# A nanobody against a Natrialbaceae nucleotidyl transferase domain protein

The target is a polymerase nucleotidyl transferase domain-containing protein from Natrialbaceae, possibly a single domain of it.

Target sequence: MRDTAPHGAAGSGPGTGGDADAADAFAERVRAEHGDAIRDLVVFGDAVRGDRDVHAEAEVLIVLEEEDEERERQLEALAETVGAEYGVVFSPYVLPADRVEKREEHPLLQRAFAEGRSYV

Starting sequence of the binder, a 125-residue nanobody: QVQLQESGGGLVQAGGSLRLSCTTSGFTIRNYTMSWFRQAPGEEREFVGAINIKFGLTYYADSVKGRFTISRDNAKNTFYLQMNSLKTEDTAVYYCAAAKKIFDNISDPGSYDYWGQGTQVTVSS

Backbone model:
Amino acid sequence: MRDTAPHGAAGSGPGTGGDADAADAFAERVRAEHGDAIRDLVVFGDAVRGDRDVHAEAEVLIVLEEEDEERERQLEALAETVGAEYGVVFSPYVLPADRVEKREEHPLLQRAFAEGRSYV
Amino acid sequence: QVQLQESGGGLVQAGGSLRLSCTTSGFTIRNYTMSWFRQAPGEEREFVGAINIKFGLTYYADSVKGRFTISRDNAKNTFYLQMNSLKTEDTAVYYCAAAKKIFDNISDPGSYDYWGQGTQVTVSS
């Protein structure tokens, strides 16, 4: 018996399989679990795509209404959980809104401005 | 009433310079992403560049980077596009636009809530 059963092959198409579905799923979980604490959730950066065995990457800026170190840890853990589910490596960057307004991490903000899509 | 009005278009020789203005009313420009787009006949609107003043963010299309500069004058509620080293390929109707969101597909015309009527720029050889 030939074993040709594919694992994790679903959703391998460009821009529609890995990153978009994963980003939507992550945003839904963030809204459900952290709702009013999130000012913005921005996905940016190009996923590296090869054959079906290459995991995509997505950079995510999460802007909190207020600084909250425990929530930051929870959001990072959630990104890892959802990423593993969808075969995507999330690189989350969690910042409170007042640091964004003070232009902390400006190179990150510049990339999010240029390339980002808001999911909130 | 939100309004945007472009001005400063005209005819200029290749290699020359021109400054466009976008006068705005009915909103505070520092709370918006402000952008310029252009459209040549028979083409779709093409992103030129954007600024978000509150966060000090700027971005330019590769085709204009290093030649075009966006700036503002809050005292006059006016947004500018300085165009240097103009090429015939820069010939287009130029539009200013405004969007409330900051990090949301700034190169896509569909992301913008408000538009001006456009001003013609013609670059002759």
């Amino acid at each position: 018996m030939r074993d040709t059963a594919p694992h994790g092959a679903a959703g391998s198409g460009p821009g529609t399989g890995g990153d978009a579905d994963a980003a939507d799923a992550f945003a839904e979980r963030v809204r459900a679990e952290h709702g009013d604490a999130i000012r913005d959730l921005v996905v940016f950066g190009d996923a590296v795509r090869g054959d079906r065995d290459v995991h995509a990457e997505a950079e995510v800026l999460i802007v909190l209404e207020e600084e909250d170190e425990e929530r930051e840890r929870q959001l990072e853990a959630l990104a890892e959980t959802v990423g593993a589910e969808y075969g995507v490596v999330f690189s989350p960057y969690v910042l409170p809104a007042d640091r964004v307004e003070k232009r902390e991490e400006h190179p990150l903000l510049q990339r999010a401005f240029a390339e980002g899509r808001s999911y909130v | 009433q939100v309004q945007l009005q472009e001005s400063g278009g005209g005819l200029v020789q290749a290699g020359g310079s021109l400054r466009l203005s976008c006068t705005t009313s009915g909103f505070t420009i520092r709370n918006y992403t402000m952008s310029w787009f252009r459209q040549a006949p028979g083409e779709e609107r093409e992103f030129v560049g954007a600024i978000n003043i509150k966060f000090g963010l700027t971005y330019y299309a590769d085709s204009v980077k290093g030649r075009f500069t966006i700036s503002r004058d809050n005292a006059k509620n006016t947004f500018y596009l300085q165009m240097n080293s103009l090429k015939t390929e820069d010939t287009a109707v130029y539009y200013c636009a405004a969007a409330k969101k900051i990090f949301d597909n700034i190169s896509d015309p569909g992301s913008y809530d408000y538009w001006g009527q456009g001003t013609q720029v013609t670059v002759s050889s």

The site spans the target's helices and loops from Val100 to Val120, together with the strand residues Asp40 and Val42. The binder meets it mainly through two loops, CDR2 and CDR3. Numbering is sequential along each chain, not by an antibody scheme.

All structures and binding changes here are computed predictions, not measurements. Each variant carries substitutions in the binder and is compared with the reference, the best design so far, which is initially the starting design.

## The two flanks of the site

Binder Lys54 grazes target Glu101 and Arg103, and Phe55 rests against target Val100 and Glu101. Binder Asn105 contacts target Arg117 and shares a backbone hydrogen bond with Gly116. Does the K54R, F55A, N105D variant enhance binding?

Result: No, it greatly reduces predicted binding and is set aside. With no reliable pose, the loss cannot be traced to one substitution.

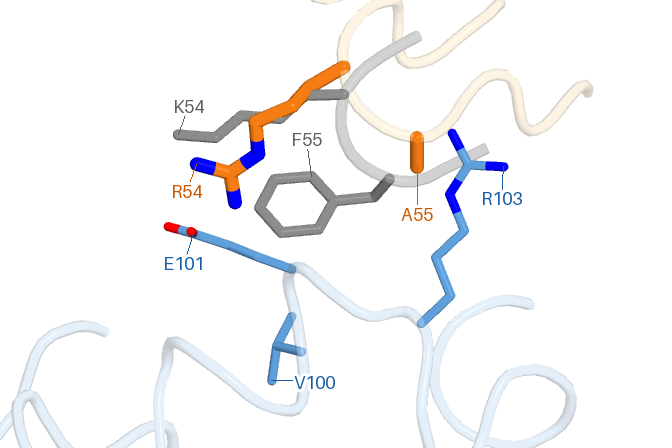
K54R and F55A are overlaid on the reference pose, with old side chains gray, new ones orange, and target Val100, Glu101 and Arg103 blue. Only one of the repeated predictions is pictured each time, with dashes for its possible hydrogen bonds; the text goes by what most predictions agree on, which may be fewer bonds.

Binder Lys54 lies near target Glu101, Tyr59 contacts target Phe113 and Ala114, and Asp104 hydrogen-bonds to the backbone of target Ser118. Does the K54L, Y59F, D104E variant gain or lose affinity?

Result: It loses much of its predicted affinity, so the reference stays. Two of the substitutions look conservative, but their separate effects are hidden in the combination.

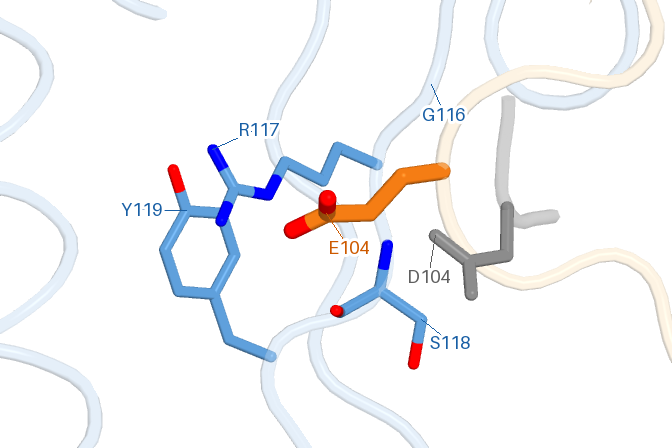
D104E is overlaid on the reference pose beside target Gly116, Arg117, Ser118 and Tyr119.

Binder Asp104 lies against target Ser118 as well as bonding to its backbone. What verdict would you give D104S?

Result: Unfavourable; modelled binding falls steeply. Serine is shorter and uncharged, so the hydrogen bond may depend on aspartate's particular reach and geometry.

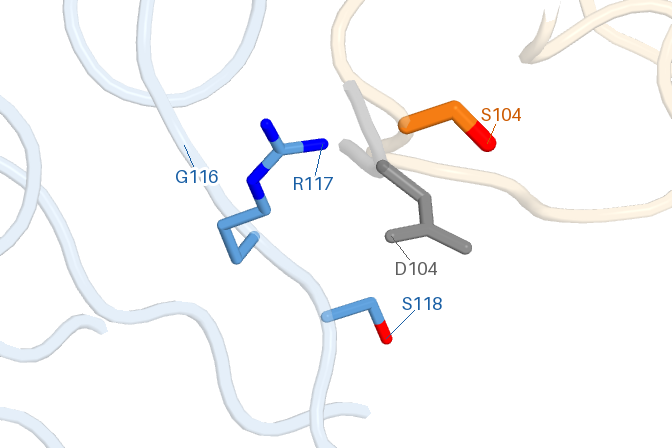
D104S is shown with target Gly116, Arg117 and Ser118.

The ring of binder Phe55 covers target Val100 and Glu101. Following F55T, how does the binder compare with the reference?

Result: It is predicted to bind far worse. Threonine probably cannot replace the broad, flat nonpolar surface that the ring offers these residues.

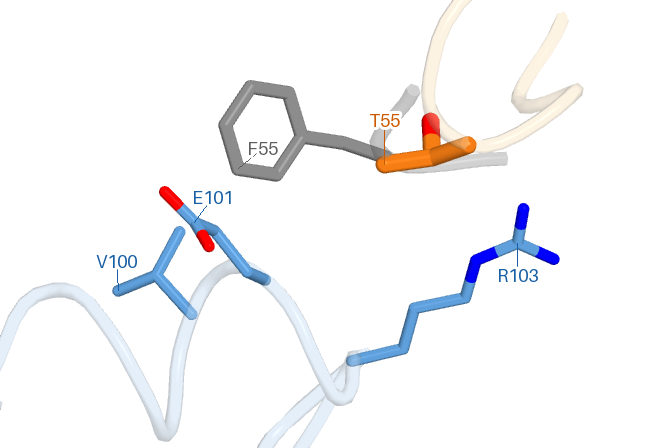
F55T is placed on the reference pose near target Val100, Glu101 and Arg103.

Binder Phe55 touches target Val100 and Glu101, Gly56 makes a backbone hydrogen bond to target His106, and Asn105 meets target Gly116 and Arg117. True or false: would F55M, G56W and N105Y together boost affinity?

Result: False; computed affinity drops sharply. Losing the ring or crowding the loop with tryptophan could be responsible, but so could the tyrosine.

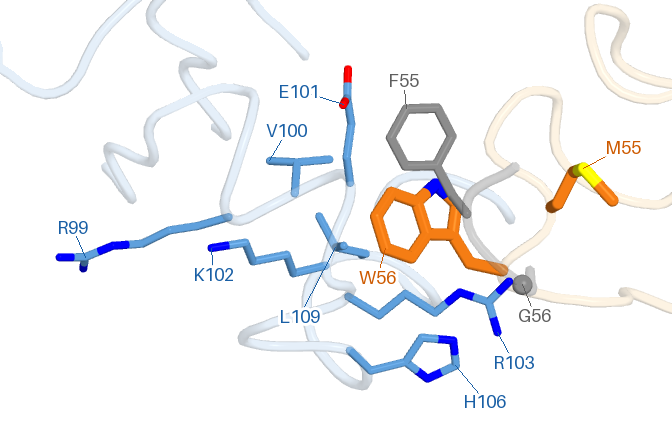
G56W and F55M are overlaid on the reference pose near target Val100, Glu101, Arg103 and His106.

## Around the target's Phe113 helix

Binder Thr58 forms a backbone hydrogen bond to target Gln110. Is T58P a gain, a loss or neutral for binding?

Result: A large predicted loss. Proline lacks an amide hydrogen and restricts the backbone, so it may disturb a local shape that threonine supports.

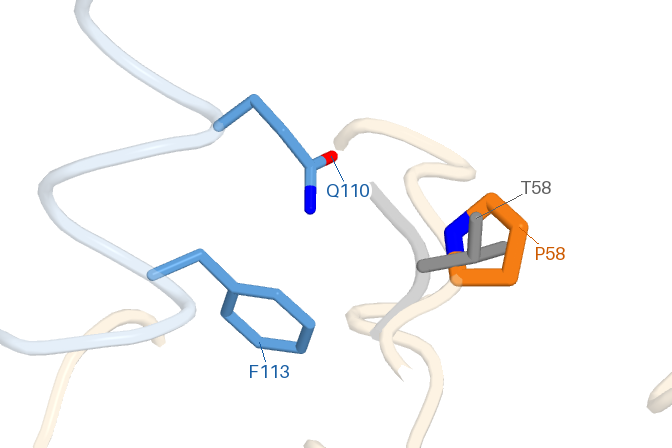
T58P is laid onto the reference pose beside target Gln110 and Phe113.

Binder Gly56, Thr58 and Asn105 make backbone hydrogen bonds to target His106, Gln110 and Gly116, respectively. Does the G56D, T58P, N105D variant enhance binding?

Result: No, predicted binding is much reduced. T58P is damaging alone and may be explanation enough, leaving the effect of either aspartate unknown.

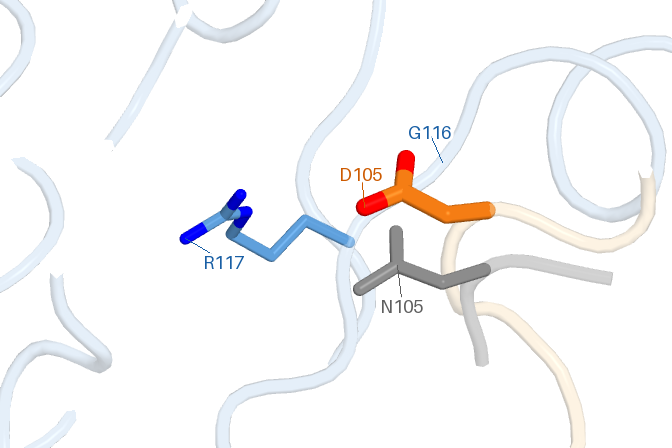
N105D is shown with target Gly116 and Arg117.

Binder Tyr59 leans on target Phe113 and Ala114. Does Y59F, which removes only the hydroxyl, gain or lose affinity?

Result: It loses heavily in computed affinity. A polar group on this ring may matter, although the modelled contacts show no hydrogen bond to the target that would explain it.

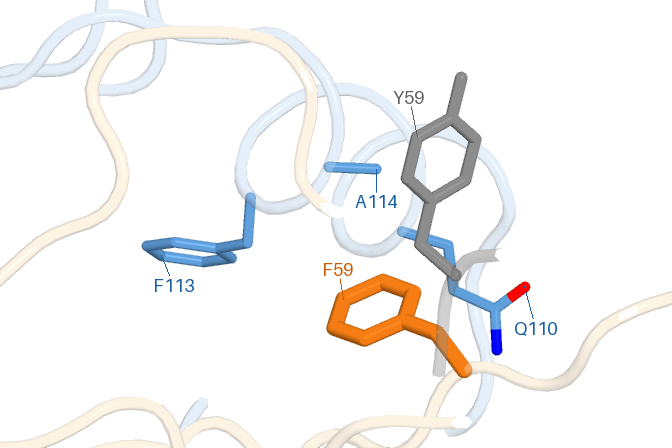
Y59F is shown with target Gln110, Phe113 and Ala114.

Binder Phe103 nestles among target Val42, Leu61, Leu109, Ala112 and Phe113, and its backbone pairs with that of Ser118. What verdict would you give F103I?

Result: Unfavourable; expected binding goes far down. Isoleucine is hydrophobic but shorter and branched, which suggests that this pocket selects for shape as well as nonpolar character.

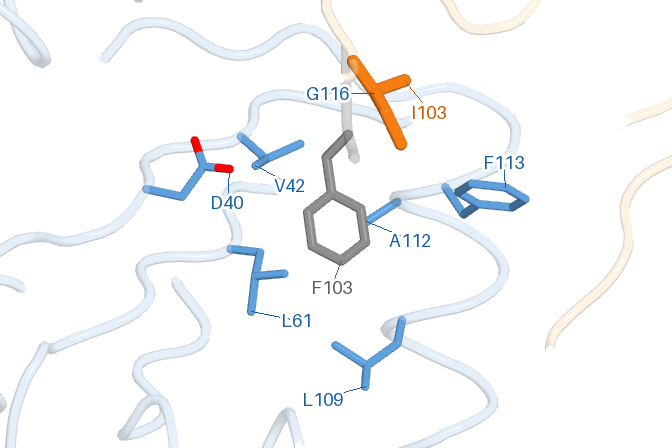
F103I is overlaid on the reference pose among target Val42, Leu61, Leu109, Ala112 and Phe113.

Binder Thr58 reaches target Gln110 through a backbone hydrogen bond. Following T58E, how does the binder compare with the reference?

Result: It binds far worse in the prediction. Glutamate could in principle keep that bond, so the contacts do not explain the loss. Threonine's compact, branched side chain may help hold the backbone in place.

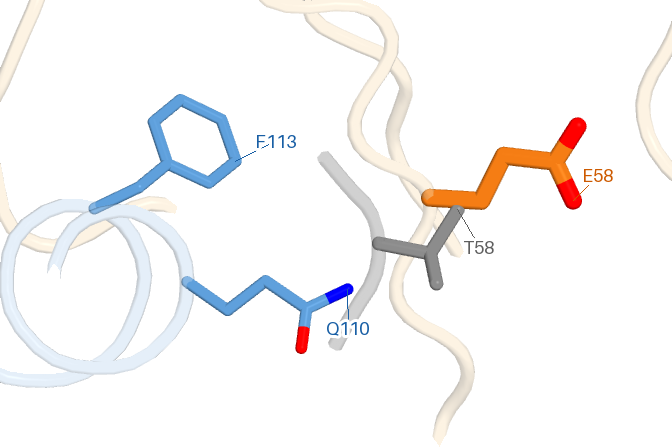
T58E is shown with target Gln110 and Phe113.

The methyl group of binder Ala50 touches target Phe113. True or false: would A50L boost affinity?

Result: False; predicted affinity falls a long way. Binder Thr33, Asn52, Leu57 and Ile106 also surround that ring, probably leaving too little room for leucine.

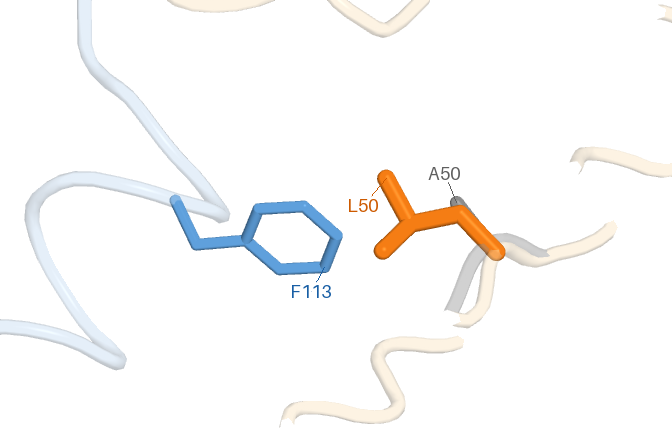
A50L is placed on the reference pose against target Phe113.

## The CDR3 pocket and its rim

Binder Thr58 bonds to target Gln110, Phe103 occupies the pocket by target Val42, and Asp104 bonds to target Ser118. Is the T58R, F103Y, D104T variant a gain, a loss or neutral?

Result: A large loss in modelled binding. Burying a hydroxyl in a nonpolar pocket could be costly, but the other two positions are also sensitive to substitution.

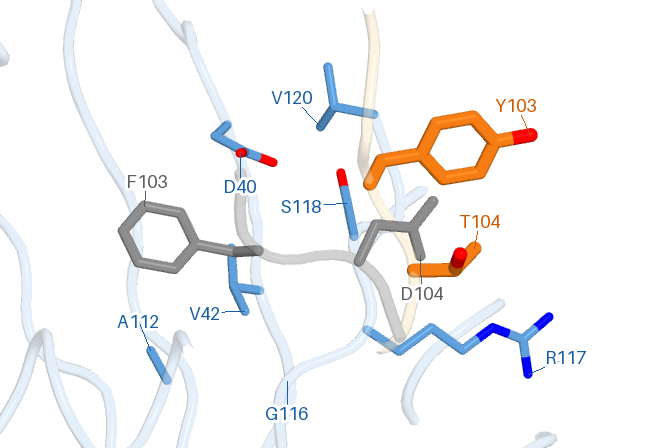
F103Y and D104T are overlaid on the reference pose near target Asp40, Val42, Ala112 and Ser118.

Binder Phe103 contacts target Val42, Leu61, Leu109, Ala112 and Phe113. Does the F103N variant enhance binding?

Result: No, it severely reduces computed binding. A small polar amide would probably leave the pocket underfilled and find few hydrogen-bond partners there.

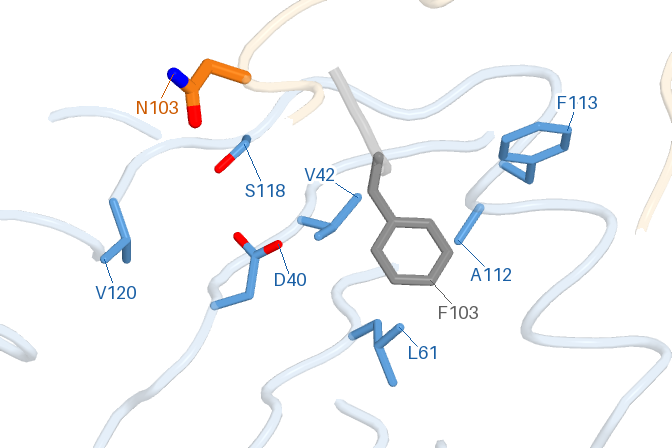
F103N is laid onto the reference pose among target Val42, Leu61, Ala112 and Phe113.

Binder Lys101 only brushes target Ser118 and Val120. Does the K101F variant gain or lose affinity?

Result: It loses a great deal of predicted affinity, which such light contacts do not explain. Lysine's charge may suit the nearby target Asp40 or the chain end at Val120. Like the preceding variants, this one cannot be placed reliably on the target, and the starting design remains the reference.

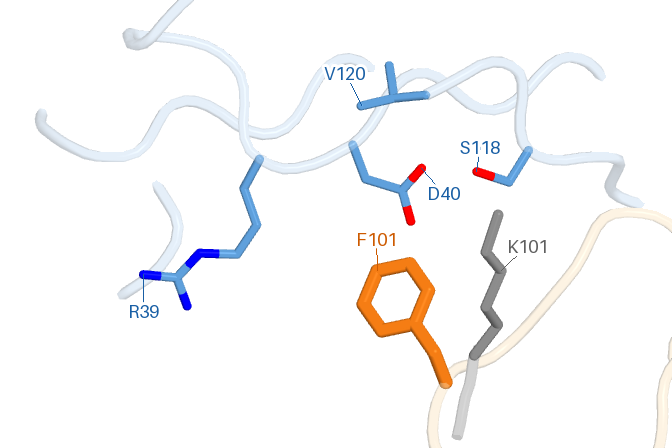
K101F is overlaid on the reference pose near target Arg39, Asp40, Ser118 and Val120.

## CDR2 along the target's helices

The phenol ring of binder Tyr59 sits against target Phe113 and Ala114. What verdict would you give Y59H?

Result: Favourable; predicted binding goes up, and Y59H is carried into the new reference. His59 keeps both contacts. Histidine and tyrosine each have polar atoms that phenylalanine lacks, so the position may prefer a polar ring. The unchanged contacts do not reveal why histidine does better than tyrosine.

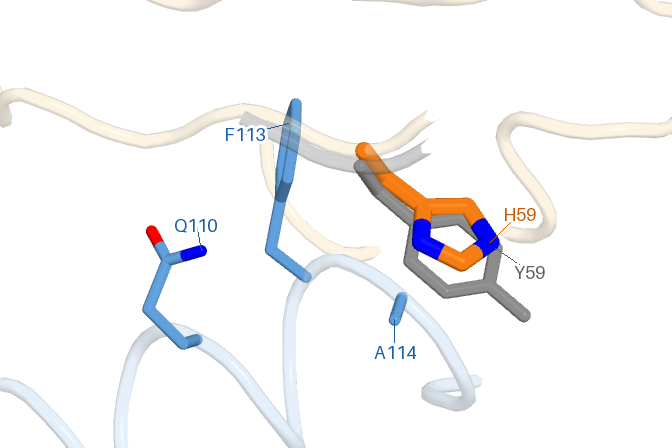
Y59H is shown with target Gln110, Phe113 and Ala114.

In this reference, binder Lys54 rests on target Glu101 and makes a backbone hydrogen bond to Arg103. Binder Gly56 has its backbone bond to target His106, and Ile102 contacts target Phe113. Following K54H, G56E and I102P, how does the binder compare with the reference?

Result: It is predicted to bind better, and all three substitutions are kept. Binder His54 retains the lysine's contacts and adds a hydrogen bond to target Glu101. Binder Glu56 keeps the bond to His106 while lying along target Arg103 and forming a salt bridge with it. Meanwhile, binder Pro102 scarcely reaches target Phe113, and Phe103 loses contact with target Leu61. The new polar interactions plausibly outweigh the lost packing, and proline may stiffen CDR3, but no substitution can be credited alone.

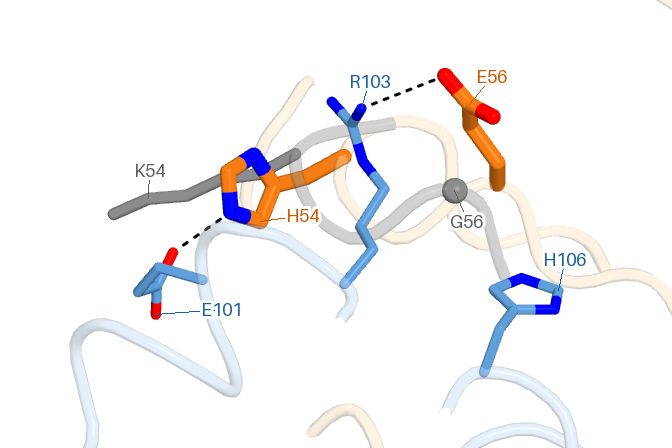
G56E and K54H are shown with target Glu101, Arg103 and His106.

## The whole interface

The best design overall carries K54H, G56E, Y59H and I102P. It is predicted to bind far better than the starting design, with moderate confidence in the modelled interface.

Final sequence: QVQLQESGGGLVQAGGSLRLSCTTSGFTIRNYTMSWFRQAPGEEREFVGAINIHFELTHYADSVKGRFTISRDNAKNTFYLQMNSLKTEDTAVYYCAAAKKPFDNISDPGSYDYWGQGTQVTVSS

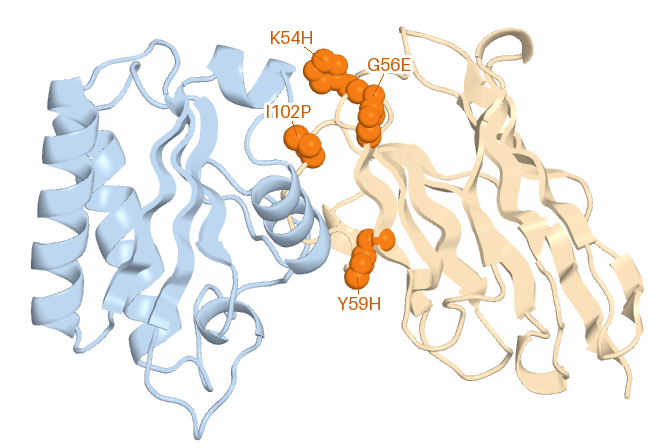
The final complex shows the target in pale blue and the binder in pale orange, with the substituted side chains as orange spheres.

The predictions favour a snug enclosure of target Phe113, built from binder Thr33, Ala50, Asn52, Leu57, His59, Phe103 and Ile106. Within it, they prefer a small side chain at 50, a polar ring at 59, and phenylalanine at 103 to fill the neighbouring nonpolar pocket.

On the CDR2 flank, they favour keeping the binder's aromatic Phe55 and compact Thr58. His54 and Glu56 supply polar partners for target Glu101 and Arg103, though they are supported only as a set with Pro102. On the CDR3 flank, binder Lys101, Asp104 and Asn105 hydrogen-bond to the target backbone at Val120, Ser118 and Gly116, respectively, and the predictions prefer the charged residues already at 101 and 104.

The substitutions to avoid, by these predictions, are those that add bulk at binder position 50, remove the ring at 55 or 103, put proline or glutamate at 58, put phenylalanine at 59 or 101, or shorten Asp104 to serine.